The starting design was an antibody Fv modelled against a Bacteroidales thioredoxin, sitting across one helix and the neighbouring loops. All structures and outcomes here were computed rather than measured, so read each binding effect as a prediction.

Target: MVAADASAPLGKGLVKNGLPVIVDFSAEWCPPCRKLKPIFTELKGVYAGKVDFVTVNVDSMPELSQDFRVESIPALIYLNAEGEEIYRSVGFQTGEQIKSDISKYFSK

Starting Fv: VH: QVQLVQSGAEVKKPGASVKVSCKASGYTSTYSSLHWVRQAPGQGLEWMGETFPGYDYTTYNEKFKGKATMTRDTSTSTAYMELSSLRSEDTAVYYCTIDLGKEPGLRYWGQGTLVTVSS VL: DIVMTQTPLSLSVTPGQPASISCRSSQSLVDSDGNTYLEWYLQKPGQSPKLLIYKVSNRASGVPDRFSGSGSGTGFTLKISRVEAEDVGVYYCFQDGYIPSTFGGGTKLEIK

This is the structural model for those sequences.
């Protein structure tokens, strides 16, 4: 049925500004997800115009989390500007770890 | 029913170390987190840090980095906090406590462990 | 660090009368999803703290309905509609949304 879209990257709809995107899969019942939110907010400011940051609630968007095969949260999925996944991390990450991964995977 | 049982009171000299244990029994959810909280004599509660199950990661209050080391032994359902280079101002009751995840809040508390540091 | 300031420091209440305790945070506790992880605890003499309220206004299981929480942003209130002798102890507010998590300084409630 959606075989005609098989050529489109899974994350294409998440890329809004032609920028690479970090997608945070999260839920309210998840204690490490709570502590990640302020870190994500700070980094969104630091990387404005360079990297977009999007949070997806797995309870309100279960099909999207299923499509990305998110089995444990928090999960950070790194999408290039075409919407292709190039990296992911599972579990809590510090702002320094995320900055390091941005440098490694989103370098030009 | 979840219970947290902590190791007994300790009396230490300045410069020594101490390791406080916190054994969980009963049910705990996969997404629980375990916190350490201290209370110096006659003082309020102070958050020391939090461990996240399944991720082998700890967030510390910066005040206690280098002083406290928080670990877990999943095979025995026991969390540990080691305090190093003890000083008299480390005298306090140390609590372990658990947030179950599905509803926020520190719902289960250990009985507290008094650590007394005196010369 | 988010500083949590409680007022009053102590409170003496006639049994059956209401009590109100304020907690103010040094910055907004509302996160990007609109959640506020503000909690209230009671520590009775000689006991471990016990959770009363989570997420500003939700009573924990087993907590009497005379306890209620309210507030938003930086200002929060715990109310006891009719104080009973068993309510004696020290009340703490706590935020658990930002690292480091921080307690208020405490409010001691006594029976007059």

Numbering runs sequentially along each chain, with no antibody scheme applied. Heavy-chain Asp99 formed a salt bridge with target Arg34, while heavy-chain Glu50 and light-chain Asp96 paired with target Lys35. Light-chain Asp31 and Asp33 met target Lys37, and light-chain Lys55 met target Glu28. Heavy-chain aromatics lay against target Trp29, Pro31, Pro32 and Phe92. Each mutant was built on the incumbent, the best design up to that point.

## Mutant 1: positions 55 and 99

Against the starting design, heavy-chain p.Tyr55Phe / light-chain p.Ile99Val was predicted to give a poorer binder. In CDR-H2, Tyr55 had hydrogen-bonded to target Ser72 and the Ile73 backbone. Phenylalanine packed against target Ile73, Val90 and Gly91 but lacked the hydroxyl for those bonds, while the smaller Val99 still touched target Lys35. Keeping the ring without its polar partners may have been costly, though neither mutation was isolated.

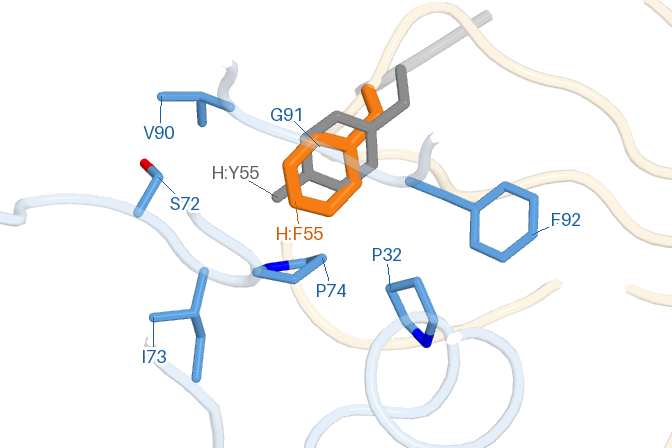
Heavy-chain p.Tyr55Phe near target Ser72, Ile73, Val90 and Gly91, with the old side chain gray, the new one orange and target residues blue. Dashes in these pictures mark polar contacts in a single prediction; some don't hold up in repeat predictions, and the text doesn't count them.

## Mutant 2: position 101

Heavy-chain p.Gly101Ile produced far looser predicted binding than the incumbent. This CDR-H3 glycine had only grazed target Glu28 through Pro31 and Arg34, and with isoleucine the Fv could not be placed reliably. A branched side chain probably lacked room, or disfavoured the loop's backbone shape.

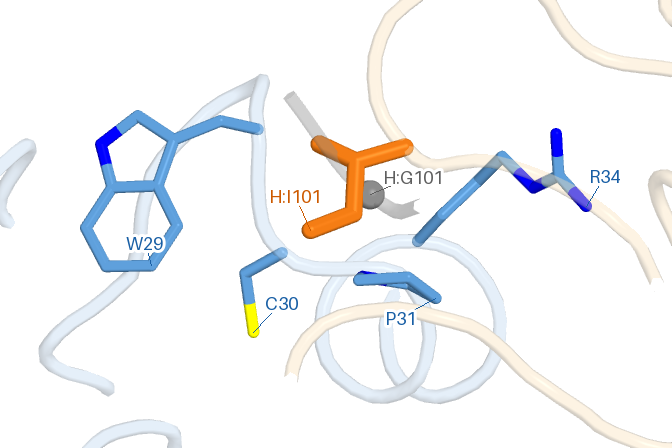
Heavy-chain p.Gly101Ile beside target Trp29, Cys30, Pro31 and Arg34.

## Mutant 3: position 98

Next came light-chain p.Tyr98Asp, probably a far looser binder than the incumbent. The CDR-L3 tyrosine had rested on target Pro38, and the mutant had no dependable pose. Aromatic rings stack well on proline, and a short, charged aspartate presumably could not replace that surface.

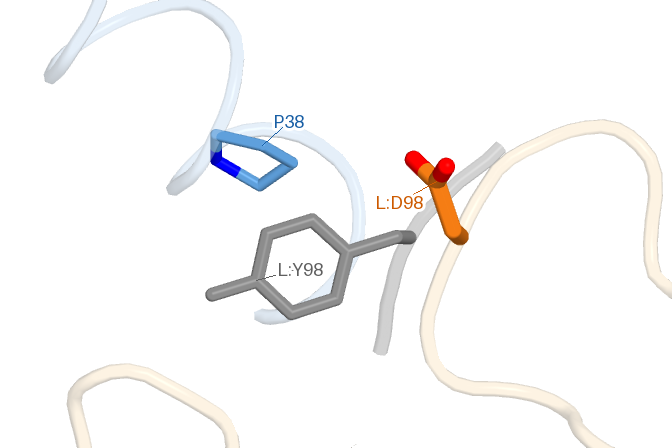
Light-chain p.Tyr98Asp beside target Pro38.

## Mutant 4: positions 31 and 96

With heavy-chain p.Tyr31Asn / light-chain p.Asp96Asn in place, the Fv was predicted to outbind the incumbent, and it took over. Asn31 in CDR-H1 kept contact with target Trp29 but lost Ile73. Asn96 in CDR-L3 traded a salt bridge with target Lys35 for a hydrogen bond.

Heavy-chain Lys102 also reached target Trp29, while heavy-chain Tyr55 let go of target Ser72 and Val90, and heavy-chain Tyr57 left target Thr94. A neutral amide is cheaper to bury than a carboxylate, which might have helped, but the pair was scored only as a unit.

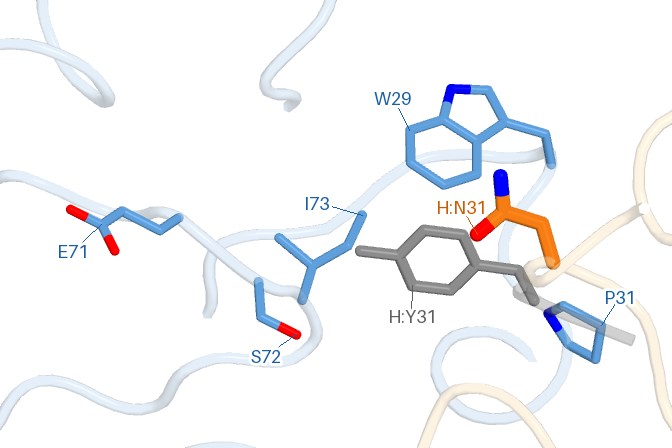
Heavy-chain p.Tyr31Asn near target Trp29, Pro31 and Ile73.

## Mutant 5: position 52

Against the new incumbent, heavy-chain p.Phe52Asn was predicted to leave binding about unchanged, and it was not kept. The CDR-H2 phenylalanine had covered target Pro31 and Pro32, whereas asparagine merely brushed Pro31. Heavy-chain Tyr55 and Tyr57 picked up those prolines, perhaps compensating, although contacts with target Trp29 and Phe92 dropped away elsewhere.

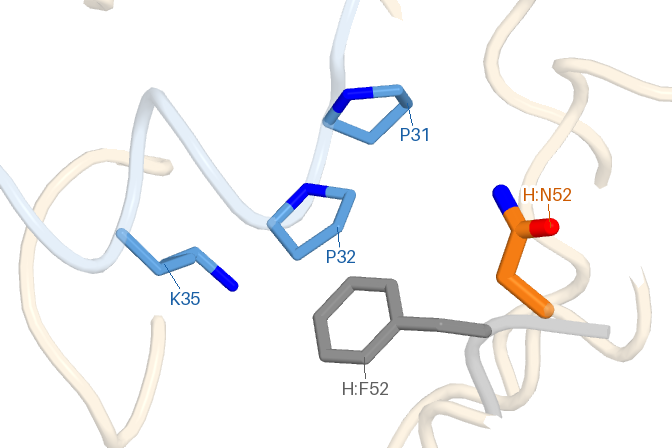
Heavy-chain p.Phe52Asn near target Pro31, Pro32 and Lys35.

## Mutant 6: position 99

Heavy-chain p.Asp99Glu gave much looser computed binding than the incumbent. The CDR-H3 salt bridge with target Arg34 survived, and light-chain Asn96 even gained a backbone hydrogen bond to that arginine. The contacts therefore did not explain the loss, though the extra methylene may have strained the pairing.

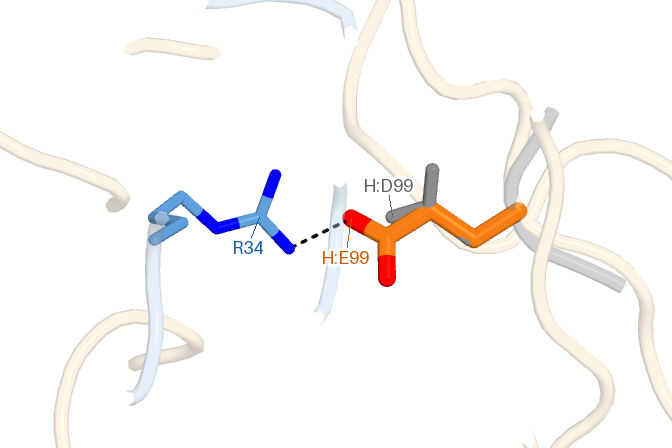
Heavy-chain p.Asp99Glu beside target Arg34.

## Mutant 7: position 33

Then came heavy-chain p.Ser33Phe, expected to bind far more loosely than the incumbent. The CDR-H1 serine had sat against target Pro31. Phenylalanine reached Lys35 as well, but the pose shifted, and other residues lost contacts with target Trp29, Phe92 and Lys35. The ring probably acted as a wedge in a tight spot.

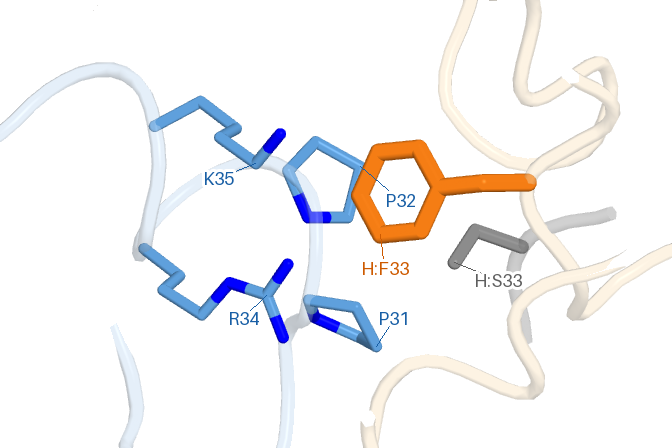
Heavy-chain p.Ser33Phe among target Pro31, Pro32, Arg34 and Lys35.

## Mutant 8: positions 52 and 37

Carrying heavy-chain p.Phe52Leu / light-chain p.Tyr37Phe, the Fv appeared in the model to fall far short of the incumbent. No trustworthy pose remained. Phe52 had covered target Pro31 and Pro32, and Tyr37 had packed against target Arg34. The earlier tolerance of asparagine at 52 cast some suspicion on Phe37, but branched leucine could have fitted badly too.

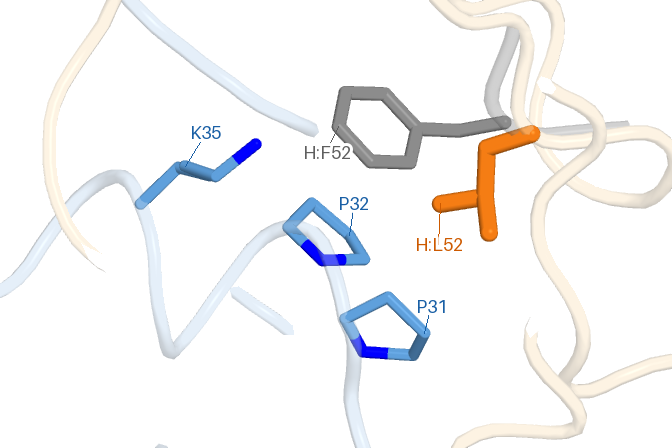
Heavy-chain p.Phe52Leu, laid onto the earlier design's pose, near target Pro31, Pro32 and Lys35.

## Mutant 9: position 37

Against the incumbent, light-chain p.Tyr37Trp was predicted to make a better binder, and it was carried forward. This CDR-L1 position still packed against target Arg34, and the salt bridge between light-chain Lys55 and target Glu28, absent in the incumbent, reappeared. The broad indole plausibly offered arginine a better face for stacking and cation–π interaction.

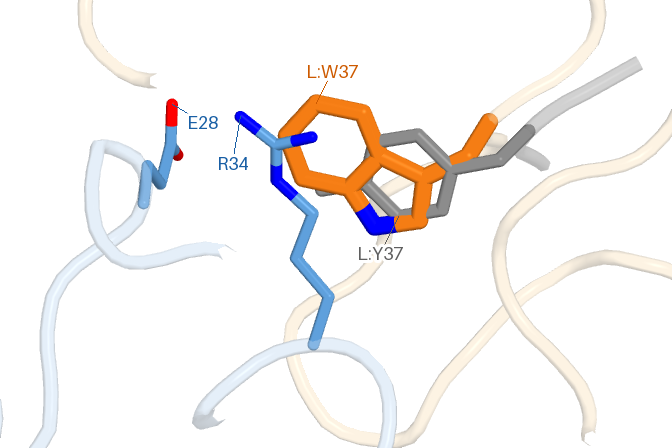
Light-chain p.Tyr37Trp beside target Glu28 and Arg34.

## Mutant 10: position 99

Light-chain p.Ile99Trp resulted in far looser predicted binding than the incumbent. Both side chains touched target Lys35 and Phe92, and light-chain Asp31 gained a salt bridge with target Lys37. Nothing in those contacts accounted for the drop, although tryptophan may have crowded this part of CDR-L3.

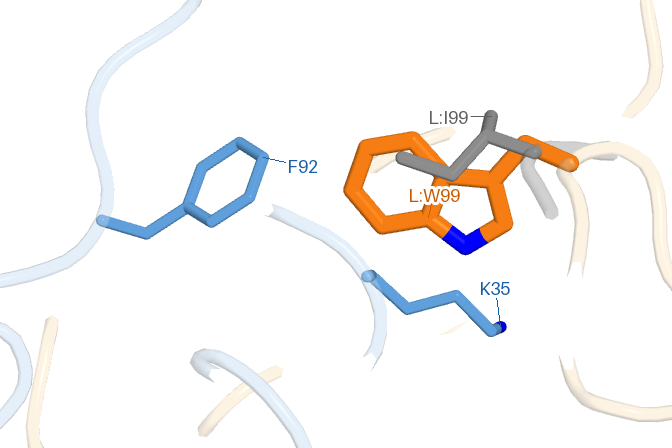
Light-chain p.Ile99Trp near target Lys35 and Phe92.

## Mutant 11: position 55

Next was heavy-chain p.Tyr55Gly, probably a tighter binder than the incumbent, which it replaced. Tyrosine had packed against target Pro32, Ile73, Pro74 and Gly91 and hydrogen-bonded to the Ile73 backbone. Glycine made no lasting contact, but heavy-chain Pro53 now met target Pro31 and Pro32, and heavy-chain Phe52 reached target Lys35.

Removing the ring seemed to let CDR-H2 settle onto the helix. That could also fit the phenylalanine mutant, which had kept the bulk while losing the hydrogen bonds.

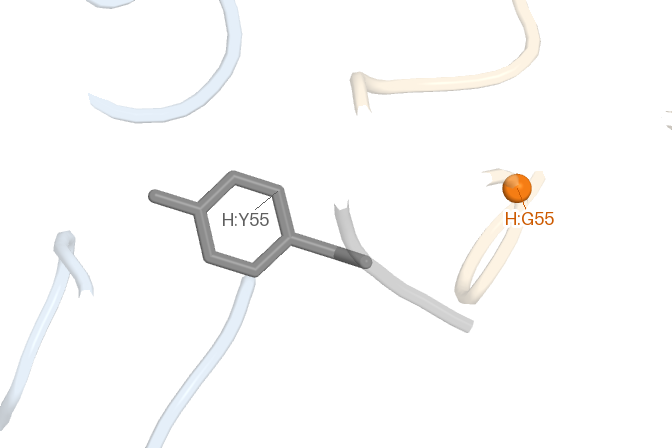
Heavy-chain p.Tyr55Gly, with the old binder laid onto the new pose and no target residue close enough to draw.

## Mutant 12: positions 57 and 102

With heavy-chain p.Tyr57Phe/p.Lys102Arg, the Fv was predicted to roughly match the incumbent, which stayed. Phe57 in CDR-H2 kept target Phe92 and added Thr94, while Arg102 in CDR-H3 lay against target Trp29 as lysine had. Light-chain Asn35 gained packing with target Glu28, and heavy-chain Pro53 lost target Pro31. Both swaps preserved the basic chemistry, which probably explained the tie.

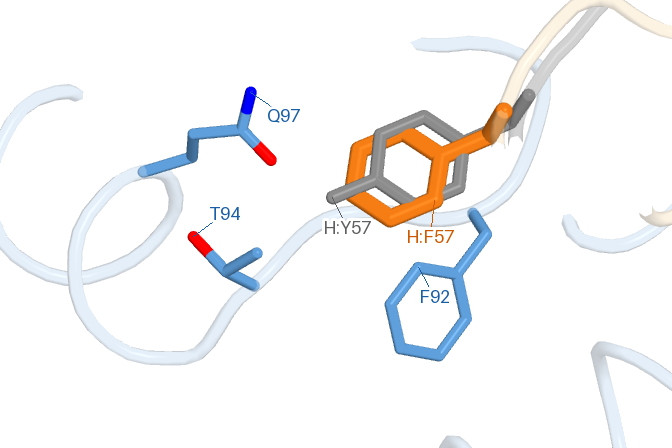
Heavy-chain p.Tyr57Phe near target Phe92, Thr94 and Gln97.

## Mutant 13: positions 99 and 102

Against the incumbent, heavy-chain p.Asp99Glu/p.Lys102Arg was predicted to yield a poorer binder. The salt bridge to target Arg34 and the packing against target Trp29 both persisted, so the contacts offered no explanation. Glu99 was the likelier cause, having already fared badly alone.

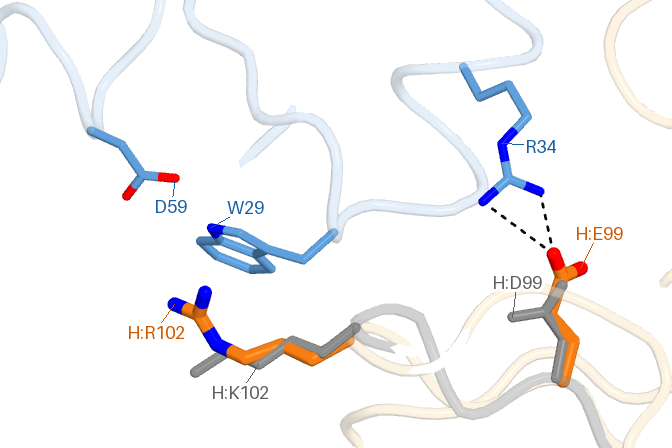
Heavy-chain p.Asp99Glu/p.Lys102Arg near target Trp29, Arg34 and Asp59.

## Mutant 14: positions 33 and 57

Heavy-chain p.Ser33Phe/p.Tyr57Trp produced much looser modelled binding than the incumbent. Phe33 spread from target Pro31 across Trp29, Cys30 and Pro32, and Trp57 left target Phe92 for Ile73, Pro74, Val90 and Gly91. Heavy-chain Phe52 abandoned target Pro31, Pro32 and Lys35 for Ser72. The added bulk apparently displaced CDR-H2 from the helix. Phe33 had been damaging alone, so Trp57's share remained unclear.

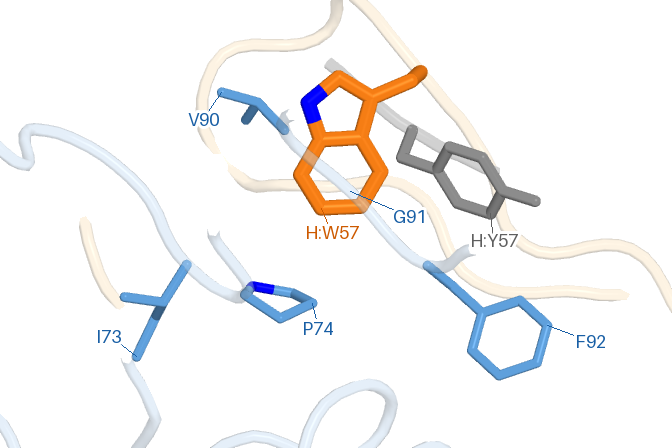
Heavy-chain p.Tyr57Trp, with the old binder laid onto the new pose, near target Ile73, Pro74, Val90, Gly91 and Phe92.

## Mutant 15: position 31

Then came the reversion heavy-chain p.Asn31Tyr, probably indistinguishable from the incumbent and not adopted. Either residue packed against target Trp29, and heavy-chain Pro53 lost target Pro31. This hinted that light-chain Asn96 had driven the gain in mutant 4, although the background had changed since.

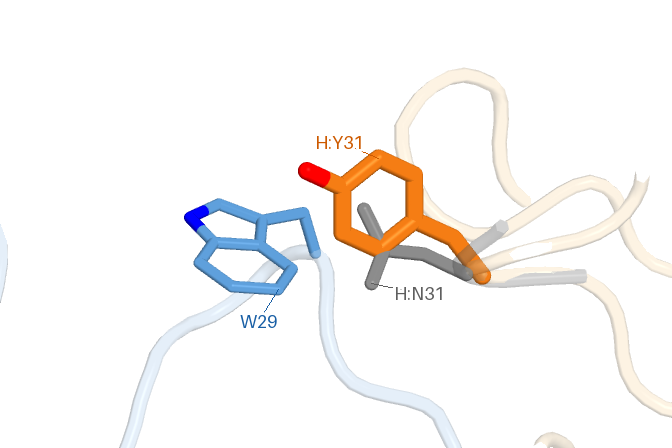
Heavy-chain p.Asn31Tyr beside target Trp29.

## Mutant 16: positions 31 and 57

With heavy-chain p.Asn31Tyr/p.Tyr57Phe in place, predicted binding stayed level with the incumbent, which was retained. The two positions still met target Trp29 and Phe92 respectively, and heavy-chain Pro53 again slipped off target Pro31. As in mutant 12, the hydroxyl at 57 looked dispensable.

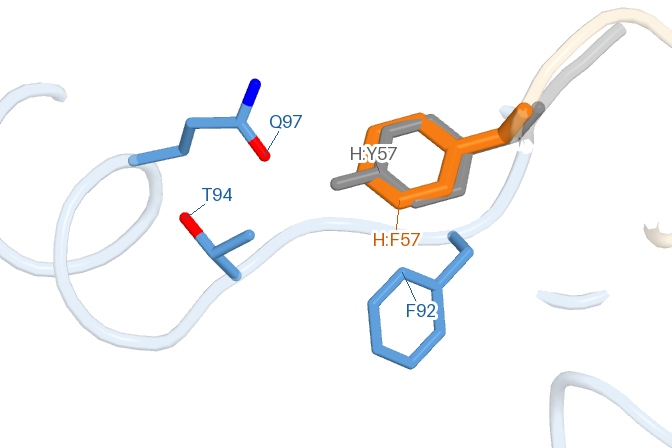
Heavy-chain p.Tyr57Phe beside target Phe92, Thr94 and Gln97.

## Mutant 17: position 97

Against the incumbent, light-chain p.Gly97Leu was predicted to leave binding much the same, and it was not kept. The CDR-L3 glycine had skimmed target Arg34, Lys35 and Pro38, whereas leucine packed against Arg34 and Pro38. At target Lys37, light-chain Asp31 gained a salt bridge while light-chain Asp33 lost its packing. There seemed to be room for a side chain, but little reward.

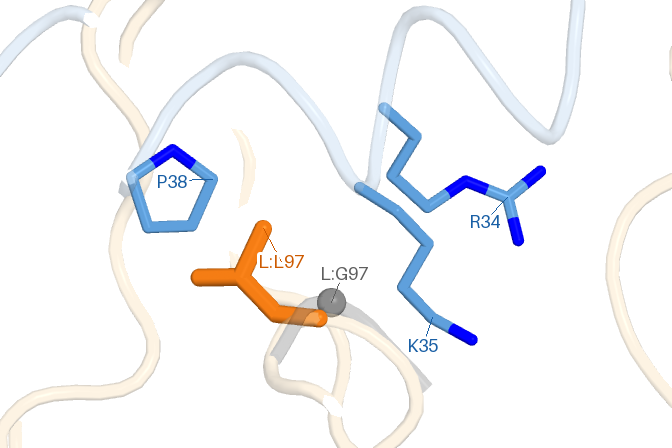
Light-chain p.Gly97Leu near target Arg34, Lys35 and Pro38.

## The resulting design

The overall best was mutant 11, combining heavy-chain p.Tyr31Asn/p.Tyr55Gly with light-chain p.Tyr37Trp/p.Asp96Asn. It was predicted to bind far better than the starting Fv, with a confidently modelled interface.

Final Fv: VH: QVQLVQSGAEVKKPGASVKVSCKASGYTSTNSSLHWVRQAPGQGLEWMGETFPGGDYTTYNEKFKGKATMTRDTSTSTAYMELSSLRSEDTAVYYCTIDLGKEPGLRYWGQGTLVTVSS VL: DIVMTQTPLSLSVTPGQPASISCRSSQSLVDSDGNTWLEWYLQKPGQSPKLLIYKVSNRASGVPDRFSGSGSGTGFTLKISRVEAEDVGVYYCFQNGYIPSTFGGGTKLEIK

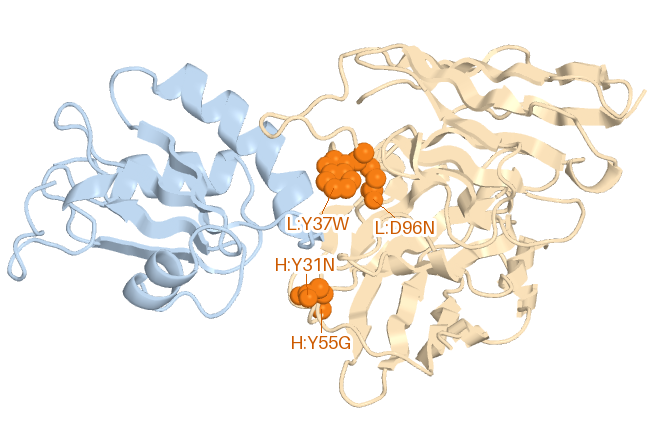
The whole final complex, with the target pale blue, the binder pale orange and side chains that differ from the start as orange spheres.

## What this target wants

The predictions favoured a close fit along the target helix from Pro31 to Pro38. Target Arg34 was best served by a short acid at heavy-chain 99, tryptophan at light-chain 37, and glycine at heavy-chain 101, whose backbone hydrogen-bonded to it in the final model. Target Lys35 took heavy-chain Glu50 plus neutral hydrogen bonds from light-chain Asn96 and Ser101. Complementary charges flanked these, with light-chain Asp33 at target Lys37 and light-chain Lys55 at target Glu28.

For packing, the models favoured light-chain Tyr98 on target Pro38, and an aromatic at heavy-chain 57 with light-chain Ile99 against target Phe92. Small residues at heavy-chain 33 and 55 appeared to let heavy-chain Phe52 and Pro53 cover target Pro31 and Pro32. Heavy-chain 31 and 102, beside target Trp29, seemed more forgiving.

The predictions argued against bulk at heavy-chain 33 and 101 or light-chain 99, a longer acid at heavy-chain 99, and aspartate at light-chain 98. Extra contacts often brought no predicted benefit, while removing a well-connected side chain helped when its neighbours could apparently sit closer.